The starting design was a nanobody of 119 residues, modelled with all three binding loops against a GATA-type domain-containing protein from Sutterellaceae.

Target sequence: MNPNVTENLVCPVCKGRLGWNAESEEFLCTACGLAFAVRDGIPDMIAHDAREMTEEELEELRLKEKKAEASAARL

Starting nanobody sequence: EVQLVESGGGVVQPGGSLRLSCAASGSIPRVPLWYWYRQAAGIERELIATISDSGSAYYVDSVKGRFTISRDNSENTMYLQMNSLRAEDTGLYYCAAIGEDEGGILLYWGQGTLVTVSS

A model of the two together, with the target as the first chain:
């Protein structure tokens, strides 16, 4: 545990890990299919405000996660 | 372990300028968001500026047009250029970062650097 960390940013629905999308400036929960916007520099971590990701977006992210796992496994 | 280290604070006359820096002492693979906060005596710490991974910046009205936030992703460093300083800008300036690593999305804080604007 890093002693300089004051909090983890997690999905407000499933409490799972989030990813970051720099192009859309959103925190993504692939498990829930939700994208959380940043508003004036503040992550809007409210499920009601979240954007639902499209099936195409979710499939693309799942492929990226699969590639990352395969690369790590080669070690 | 990662620490954020601020520098560049000091004493300056009204109308003067200072440039603050914030650097990470360890490796953070990606930093979606950087922040500058400040705290004057007897006041709650306030957010004053943010900058995103893409370089989009936001400012509170009290500093808009006078302060410029920037970042150098290759050095994991953030800056705050402060121009046209006023007495009410006096305070302790903190950097903060939301970083992405194996443990998820984490918020890191610096220790602060003192800025005094004195006539």
């Amino acid at each position: 545990m890093n002693p300089n960390v004051t909090e983890n940013l997690v999905c407000p629905v499933c409490k799972g890990r989030l990813g970051w999308n720099a192009e859309s400036e959103e925190f993504l929960c692939t498990a829930c299919g939700l994208a959380f916007a940043v508003r004036d520099g503040i992550p809007d971590m409210i499920a009601h405000d979240a954007r639902e990701m499209t099936e195409e977006e979710l499939e693309e992210l799942r492929l990226k996660e699969k590639k990352a796992e395969a690369s790590a496994a080669r070690l | 372990e990662v620490q954020l280290v601020e520098s560049g604070g000091g004493v300056v006359q009204p109308g003067g300028s200072l440039r603050l820096s914030c650097a990470a002492s360890g490796s953070i693979p990606r930093v979606p968001l950087w922040y500058w906060y400040r705290q004057a005596a007897g006041i709650e710490r306030e957010l004053i500026a943010t900058i995103s991974d893409s370089g989009s910046a936001y400012y509170v009205d009290s500093v808009k047009g006078r302060f410029t936030i920037s970042r150098d992703n290759s050095e994991n460093t953030m800056y705050l250029q402060m121009n046209s300083l006023r007495a009410e800008d006096t305070g302790l300036y903190y950097c903060a970062a939301i970083g992405e690593d194996e443990g998820g999305i984490l918020l890191y804080w610096g220790q602060g650097t003192l800025v005094t604007v004195s006539s």

The nanobody's CDR1 lay over a hydrophobic patch: R30 against target W20, P32 against target W20 and F27, and L33 against target F27, V38 and P43. Nearby, binder Y35 hydrogen-bonded to the backbone of target G41. CDR2 supplied hydrogen bonds from S52 and S54 to target E25, and from D53 to target W20. In CDR3, I105 and L107 paired backbone to backbone with target L9 and E7.

Numbering runs sequentially along each chain and follows no antibody scheme. All structures and effects described here are computed predictions, untested by experiment. Each design was made by editing the parent, the best nanobody up to that point.

The edits S52->N/S56->F/I105->L were predicted to weaken binding. Binder I105 had rested against target L9, L18 and F27, and leucine, although equal in size, branches differently. The other edits enlarged two serines beside target E25. No reliable pose emerged to show which change mattered, and the starting design remained the parent.

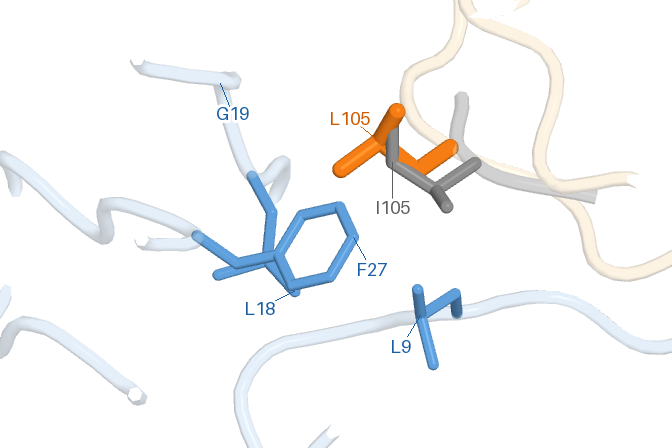
Binder edit I105->L, with the old side chain gray, the new one orange, and target L9, L18, G19 and F27 blue. These views use one predicted model apiece and draw its polar contacts as dashes; a bond that most other predictions lack is treated as absent in the text.

With P32->I/T50->H/S54->N, predicted binding was about the same. Binder H50 added a hydrogen bond to the backbone of target G41, and binder N54 preserved the bond to target E25. The new isoleucine touched target W20 but lacked proline's contact with target F27. Gain and loss may have cancelled, and the edits were not kept.

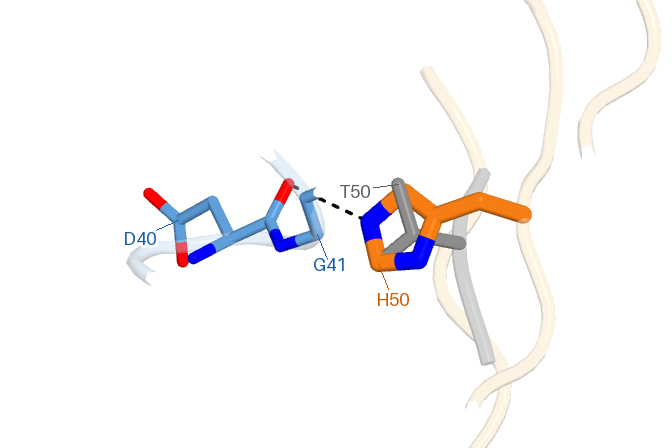
Binder edit T50->H beside target D40 and G41.

Y58->H/L107->N left the predicted stability of the complex essentially unchanged. Histidine lay against target D40 as tyrosine had, so the smaller ring seemed adequate. Binder N107 still bonded to the backbone of target E7, and the backbone of binder S54 gained a bond to target E25. The parent was retained.

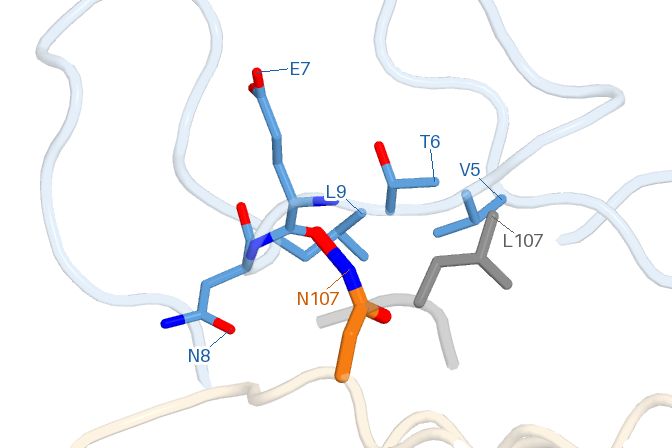
Binder edit L107->N along target residues V5 to L9.

The pair R30->I/S54->L was predicted to destabilize the complex and was discarded. It replaced the long arginine that had leaned on target W20 and removed a hydroxyl that had bonded to target E25. The design could not be placed with confidence, so neither edit could be blamed alone.

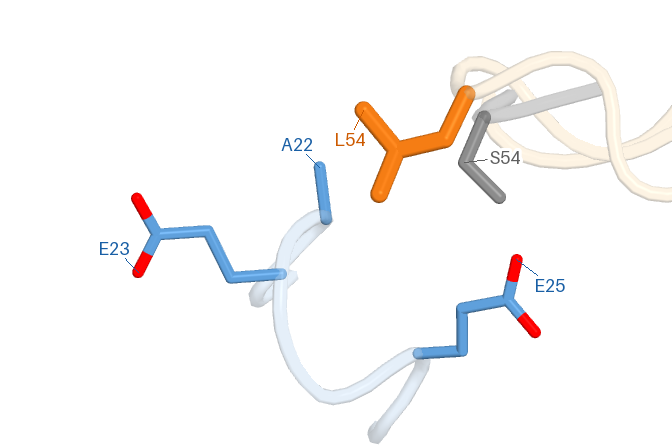
Binder edit S54->L near target A22, E23 and E25.

S52->D/Y58->R was predicted to weaken binding greatly. Binder S52 had hydrogen-bonded to target E25, and aspartate would put a negative charge beside that carboxylate. Repulsion was a plausible cause, even though the new arginine might have suited target D40. Without a dependable pose, this remained an inference.

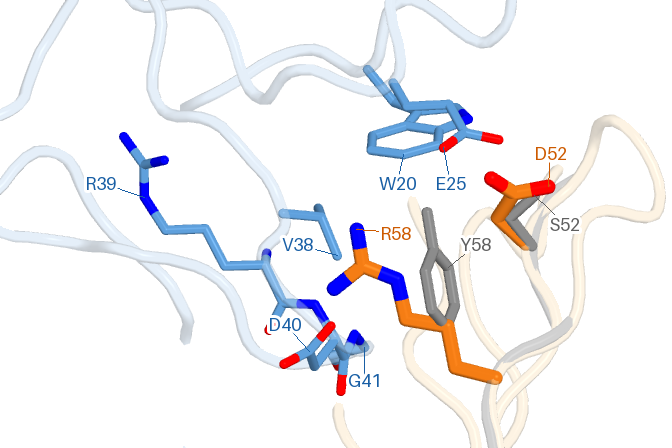
Binder edits Y58->R/S52->D, laid onto the parent's pose, with target W20, E25 and V38 to G41.

Weaker binding was predicted for Y35->S/D53->V. Serine is probably too short to reach the backbone of target G41 as tyrosine had, and the valine side chain cannot reproduce aspartate's hydrogen bond to target W20. Either loss could have contributed, but the new arrangement was uncertain.

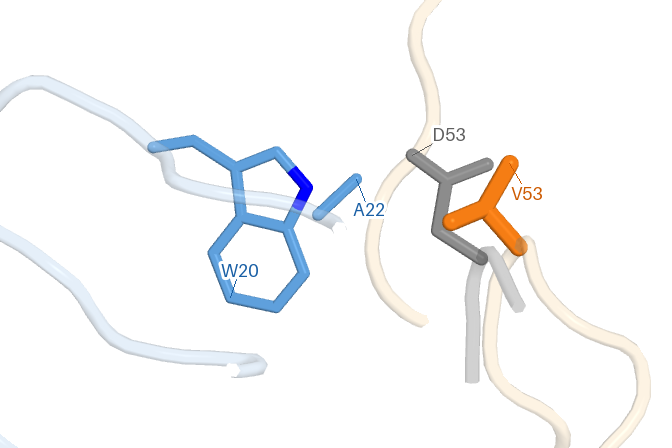
Binder edit D53->V beside target W20 and A22.

In CDR3, E100->R/I105->V/L106->V was predicted to destabilize the complex severely. The valines shortened side chains that had met target L9, L18 and F27 on one hand and target N8 on the other, while arginine reversed a charge at the edge of target G19 and W20. Looser packing may have contributed, though no trustworthy structure showed it.

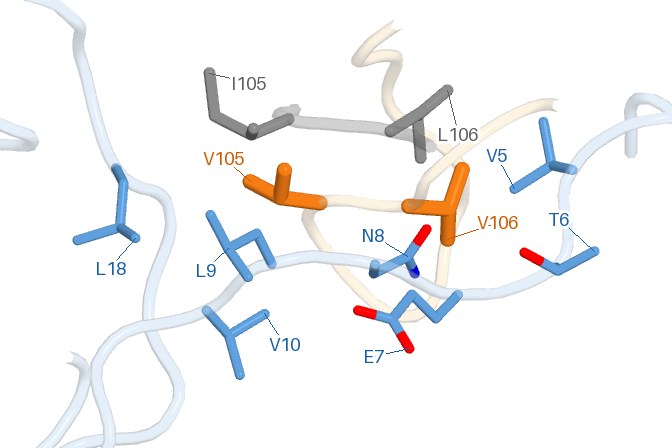
Binder edits I105->V/L106->V, overlaid on the parent's pose, with target V5 to V10 and L18.

The design carrying L33->H/L106->F was predicted to bind far more weakly and had no well-defined pose. Binder L33 had sat among target F27, V38 and P43, where a polar imidazole would probably be poorly compensated for shedding water. The effect of the phenylalanine, introduced beside target N8, could not be separated from this.

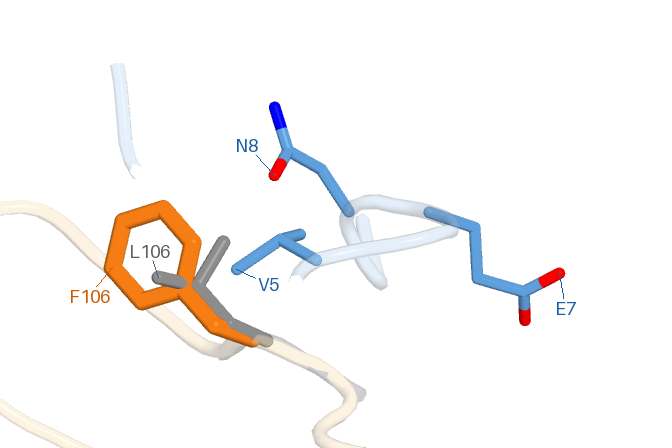
Binder edit L106->F, placed on the parent's pose, near target V5, E7 and N8.

Together, T50->S/G104->H/Y108->F were predicted to destabilize the complex. In the parent, the threonine had touched target G41, the glycine had only grazed target R17, and the tyrosine had no lasting partner. These modest contacts did not explain the loss, and the design's own contacts were unresolved.

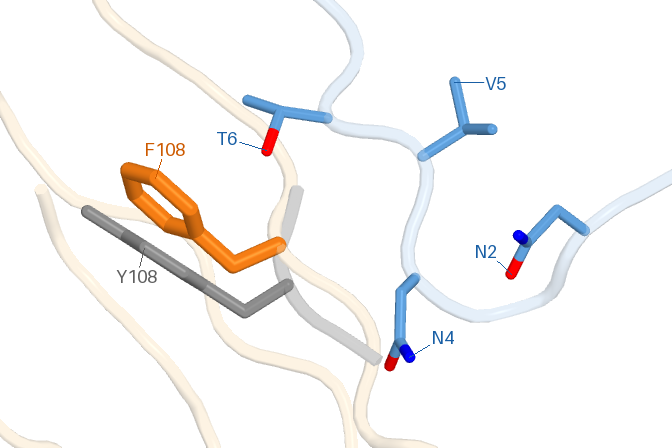
Binder edit Y108->F with target N2, N4, V5 and T6.

I105->M/L106->F/L107->F was predicted to weaken binding. All three side chains stayed hydrophobic, but they changed shape along the stretch whose backbone paired with target E7 and L9. This particular combination may have disturbed the pairing, although the pose was too uncertain to tell.

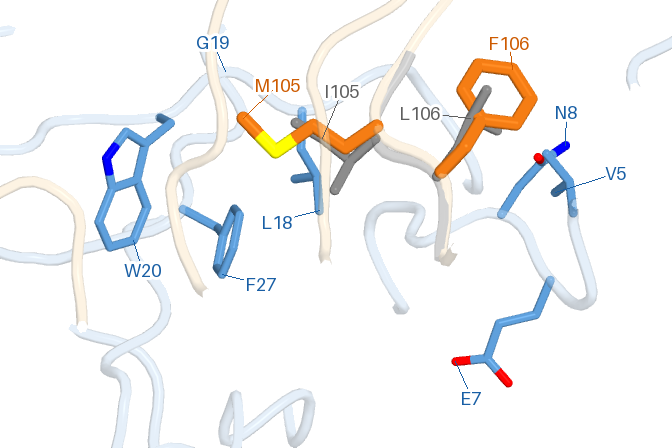
Binder edits I105->M/L106->F, superimposed on the parent's pose, with target V5, E7, N8, L18, G19, W20 and F27.

A large loss of stability was predicted for Y35->V/D53->N/D101->H. Valine removed the ring and hydroxyl that had met target G41, and asparagine altered the partner of target W20, whereas binder D101 had made no steady contact. No convincing pose was found. Binder Y35 and D53 had now been replaced together twice at a cost, suggesting that at least one mattered.

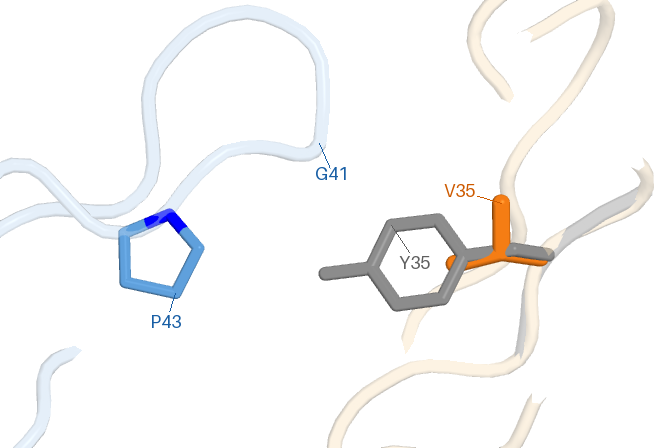
Binder edit Y35->V, laid onto the parent's pose, beside target G41 and P43.

G103->E/Y108->L made little difference to predicted binding. The backbone of binder E103 bonded to target R17, and binder L108 reached target T6. Elsewhere, however, binder P32 left target F27 and binder L106 left target N8. Contacts seemed merely to have been traded, and the starting design was still the parent.

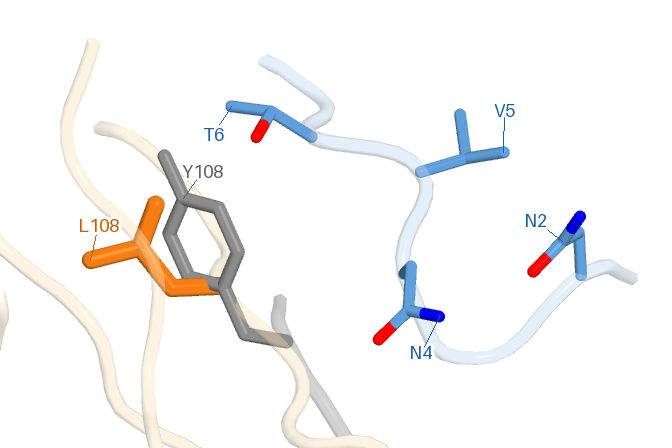
Binder edit Y108->L near target N2, N4, V5 and T6.

The combination S54->L/I105->M/L106->F was predicted to strengthen binding and became the parent. Binder L54 gave up serine's hydrogen bond to target E25 and settled against target A22 and E23. Binder M105 kept the backbone pairing with target L9 and the contact with target F27, while exchanging target L18 for G19. The ring of binder F106 covered target V5 as well as N8, and binder E100 gained a salt bridge to target R17.

Each of these edits had already appeared in a design predicted to bind less well. Their value therefore seemed to depend on their company, and R30->I and L107->F became suspects for two of those losses, though neither was tried alone.

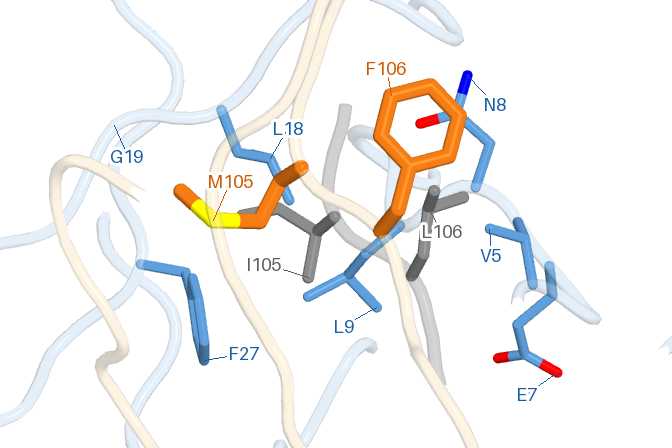
Binder edits I105->M/L106->F among target V5, E7, N8, L9, L18, G19 and F27.

On this parent, L33->F/S56->A/G104->D was predicted to destabilize the complex greatly. Phenylalanine may have crowded the space that leucine filled against target F27 and V38. Alanine also removed a hydrogen bond that binder S56 now made to target E25, and aspartate replaced a flexible glycine near target R17. With no reliable pose, these causes could not be distinguished.

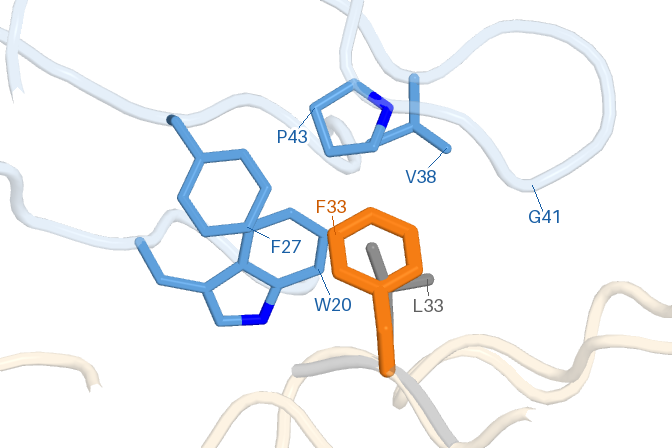
Binder edit L33->F, overlaid on the parent's pose, with target W20, F27, V38, G41 and P43.

R30->G/D53->S/F106->L was predicted to weaken binding and was set aside. Binder R30 and D53 had both touched and hydrogen-bonded to target W20, the arginine bonding to its backbone. Glycine made no steady contact there, and serine only brushed it. Leucine kept target N8 but lost target V5, and hydrogen bonds to target E25 and T6 disappeared elsewhere. Despite some new packing, the smaller side chains appeared to leave the target less well covered.

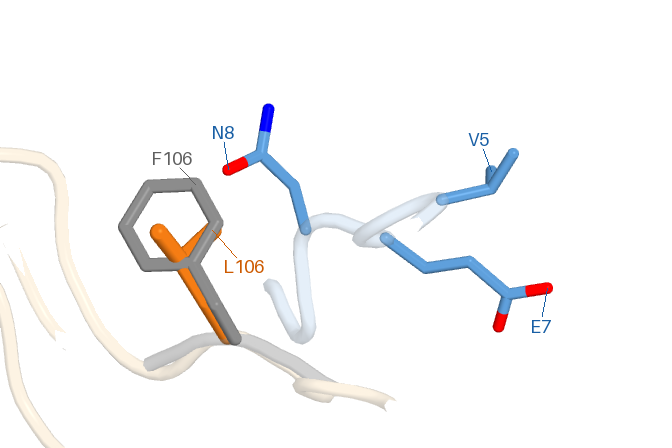
Binder edit F106->L beside target V5, E7 and N8.

W34->M/S56->R was predicted to stabilize the complex, and both edits were carried forward. Where serine had offered a hydrogen bond, binder R56 lay against target E25 and formed a salt bridge with it. Binder F106 and Y108 also shifted from target V5 to T6. Charge pairing was the likeliest source of the gain, since binder residue 34 made no steady target contact in either form, but an indirect effect of methionine remained possible.

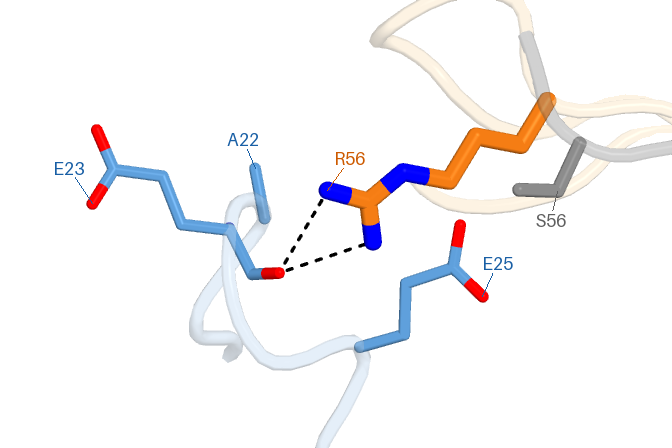
Binder edit S56->R with target A22, E23 and E25.

Much weaker binding was predicted for D53->L/I98->L/G103->P. The first edit removed the side-chain hydrogen bond to target W20, the second moved a branch point against target L9 and F27, and the third restricted the CDR3 backbone near target R17. Any of these could have spoiled the fit, and the design could not be positioned reliably. The parent stood.

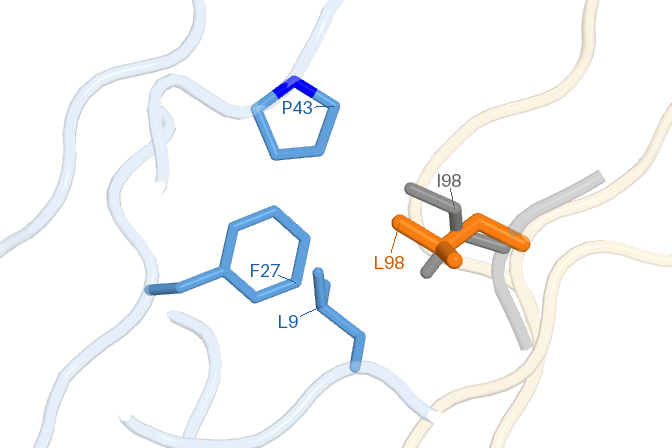
Binder edit I98->L beside target L9, F27 and P43.

Y58->K/D101->V/E102->R was predicted to strengthen binding, and the edits were kept. Their own contacts did not explain this. Lysine only skimmed target E25, D40 and G41, where tyrosine had rested on target D40; valine had no steady partner; and arginine lost glutamate's backbone bond to target R17. Elsewhere, binder R45 bonded to target N4, binder Y35 packed against target G41 and binder R56 moved toward target E23, while binder S52 lost its bond to target E25. All three edits made the nanobody more positive, which may have suited the acidic residues around the site.

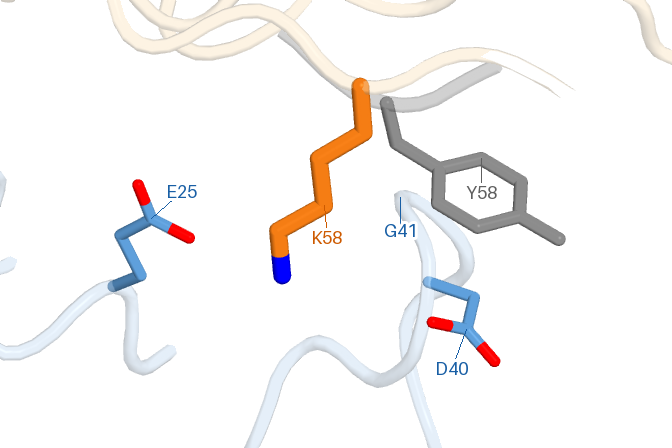
Binder edit Y58->K near target E25, D40 and G41.

This design was the best overall, carrying W34->M/S54->L/S56->R/Y58->K/D101->V/E102->R/I105->M/L106->F. It was predicted to bind far more strongly than the starting nanobody, with moderate confidence in the modelled interface.

Final nanobody sequence: EVQLVESGGGVVQPGGSLRLSCAASGSIPRVPLMYWYRQAAGIERELIATISDLGRAKYVDSVKGRFTISRDNSENTMYLQMNSLRAEDTGLYYCAAIGEVRGGMFLYWGQGTLVTVSS

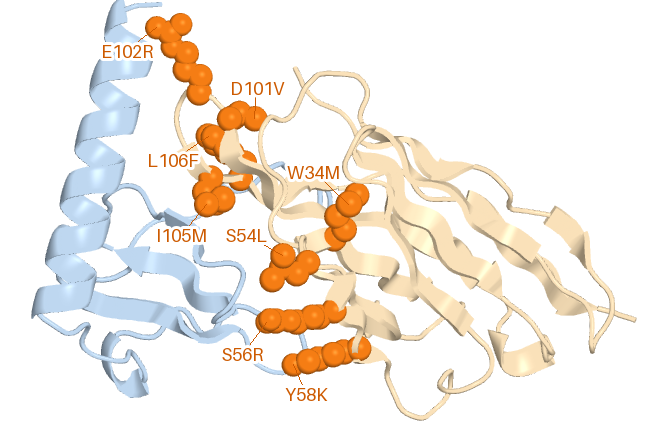
The whole final complex, with the target pale blue, the binder pale orange and side chains that differ from the start as orange spheres.

For this target, the predictions favored a closely fitted hydrophobic centre, with binder P32, L33, I98 and M105 gathered around target F27. Around it they favored binder R30 and D53 holding target W20, and a tyrosine at binder position 35, long enough to reach the backbone of target G41. In CDR3, the preferred arrangement kept the backbones of M105 and L107 paired with target L9 and E7, with the rings of F106 and Y108 against target T6. In CDR2, it placed leucine at 54 against target A22 and E23 and arginine at 56 between target E23 and E25, on a more positively charged binder overall.

The predictions disfavored designs that put an acid at binder position 52, a ring at 33 or a small residue at 35, as well as those that replaced binder R30 or D53. Because every edit came with others, these preferences applied to combinations, and a side chain that appeared in a poorer design could still belong in a better one.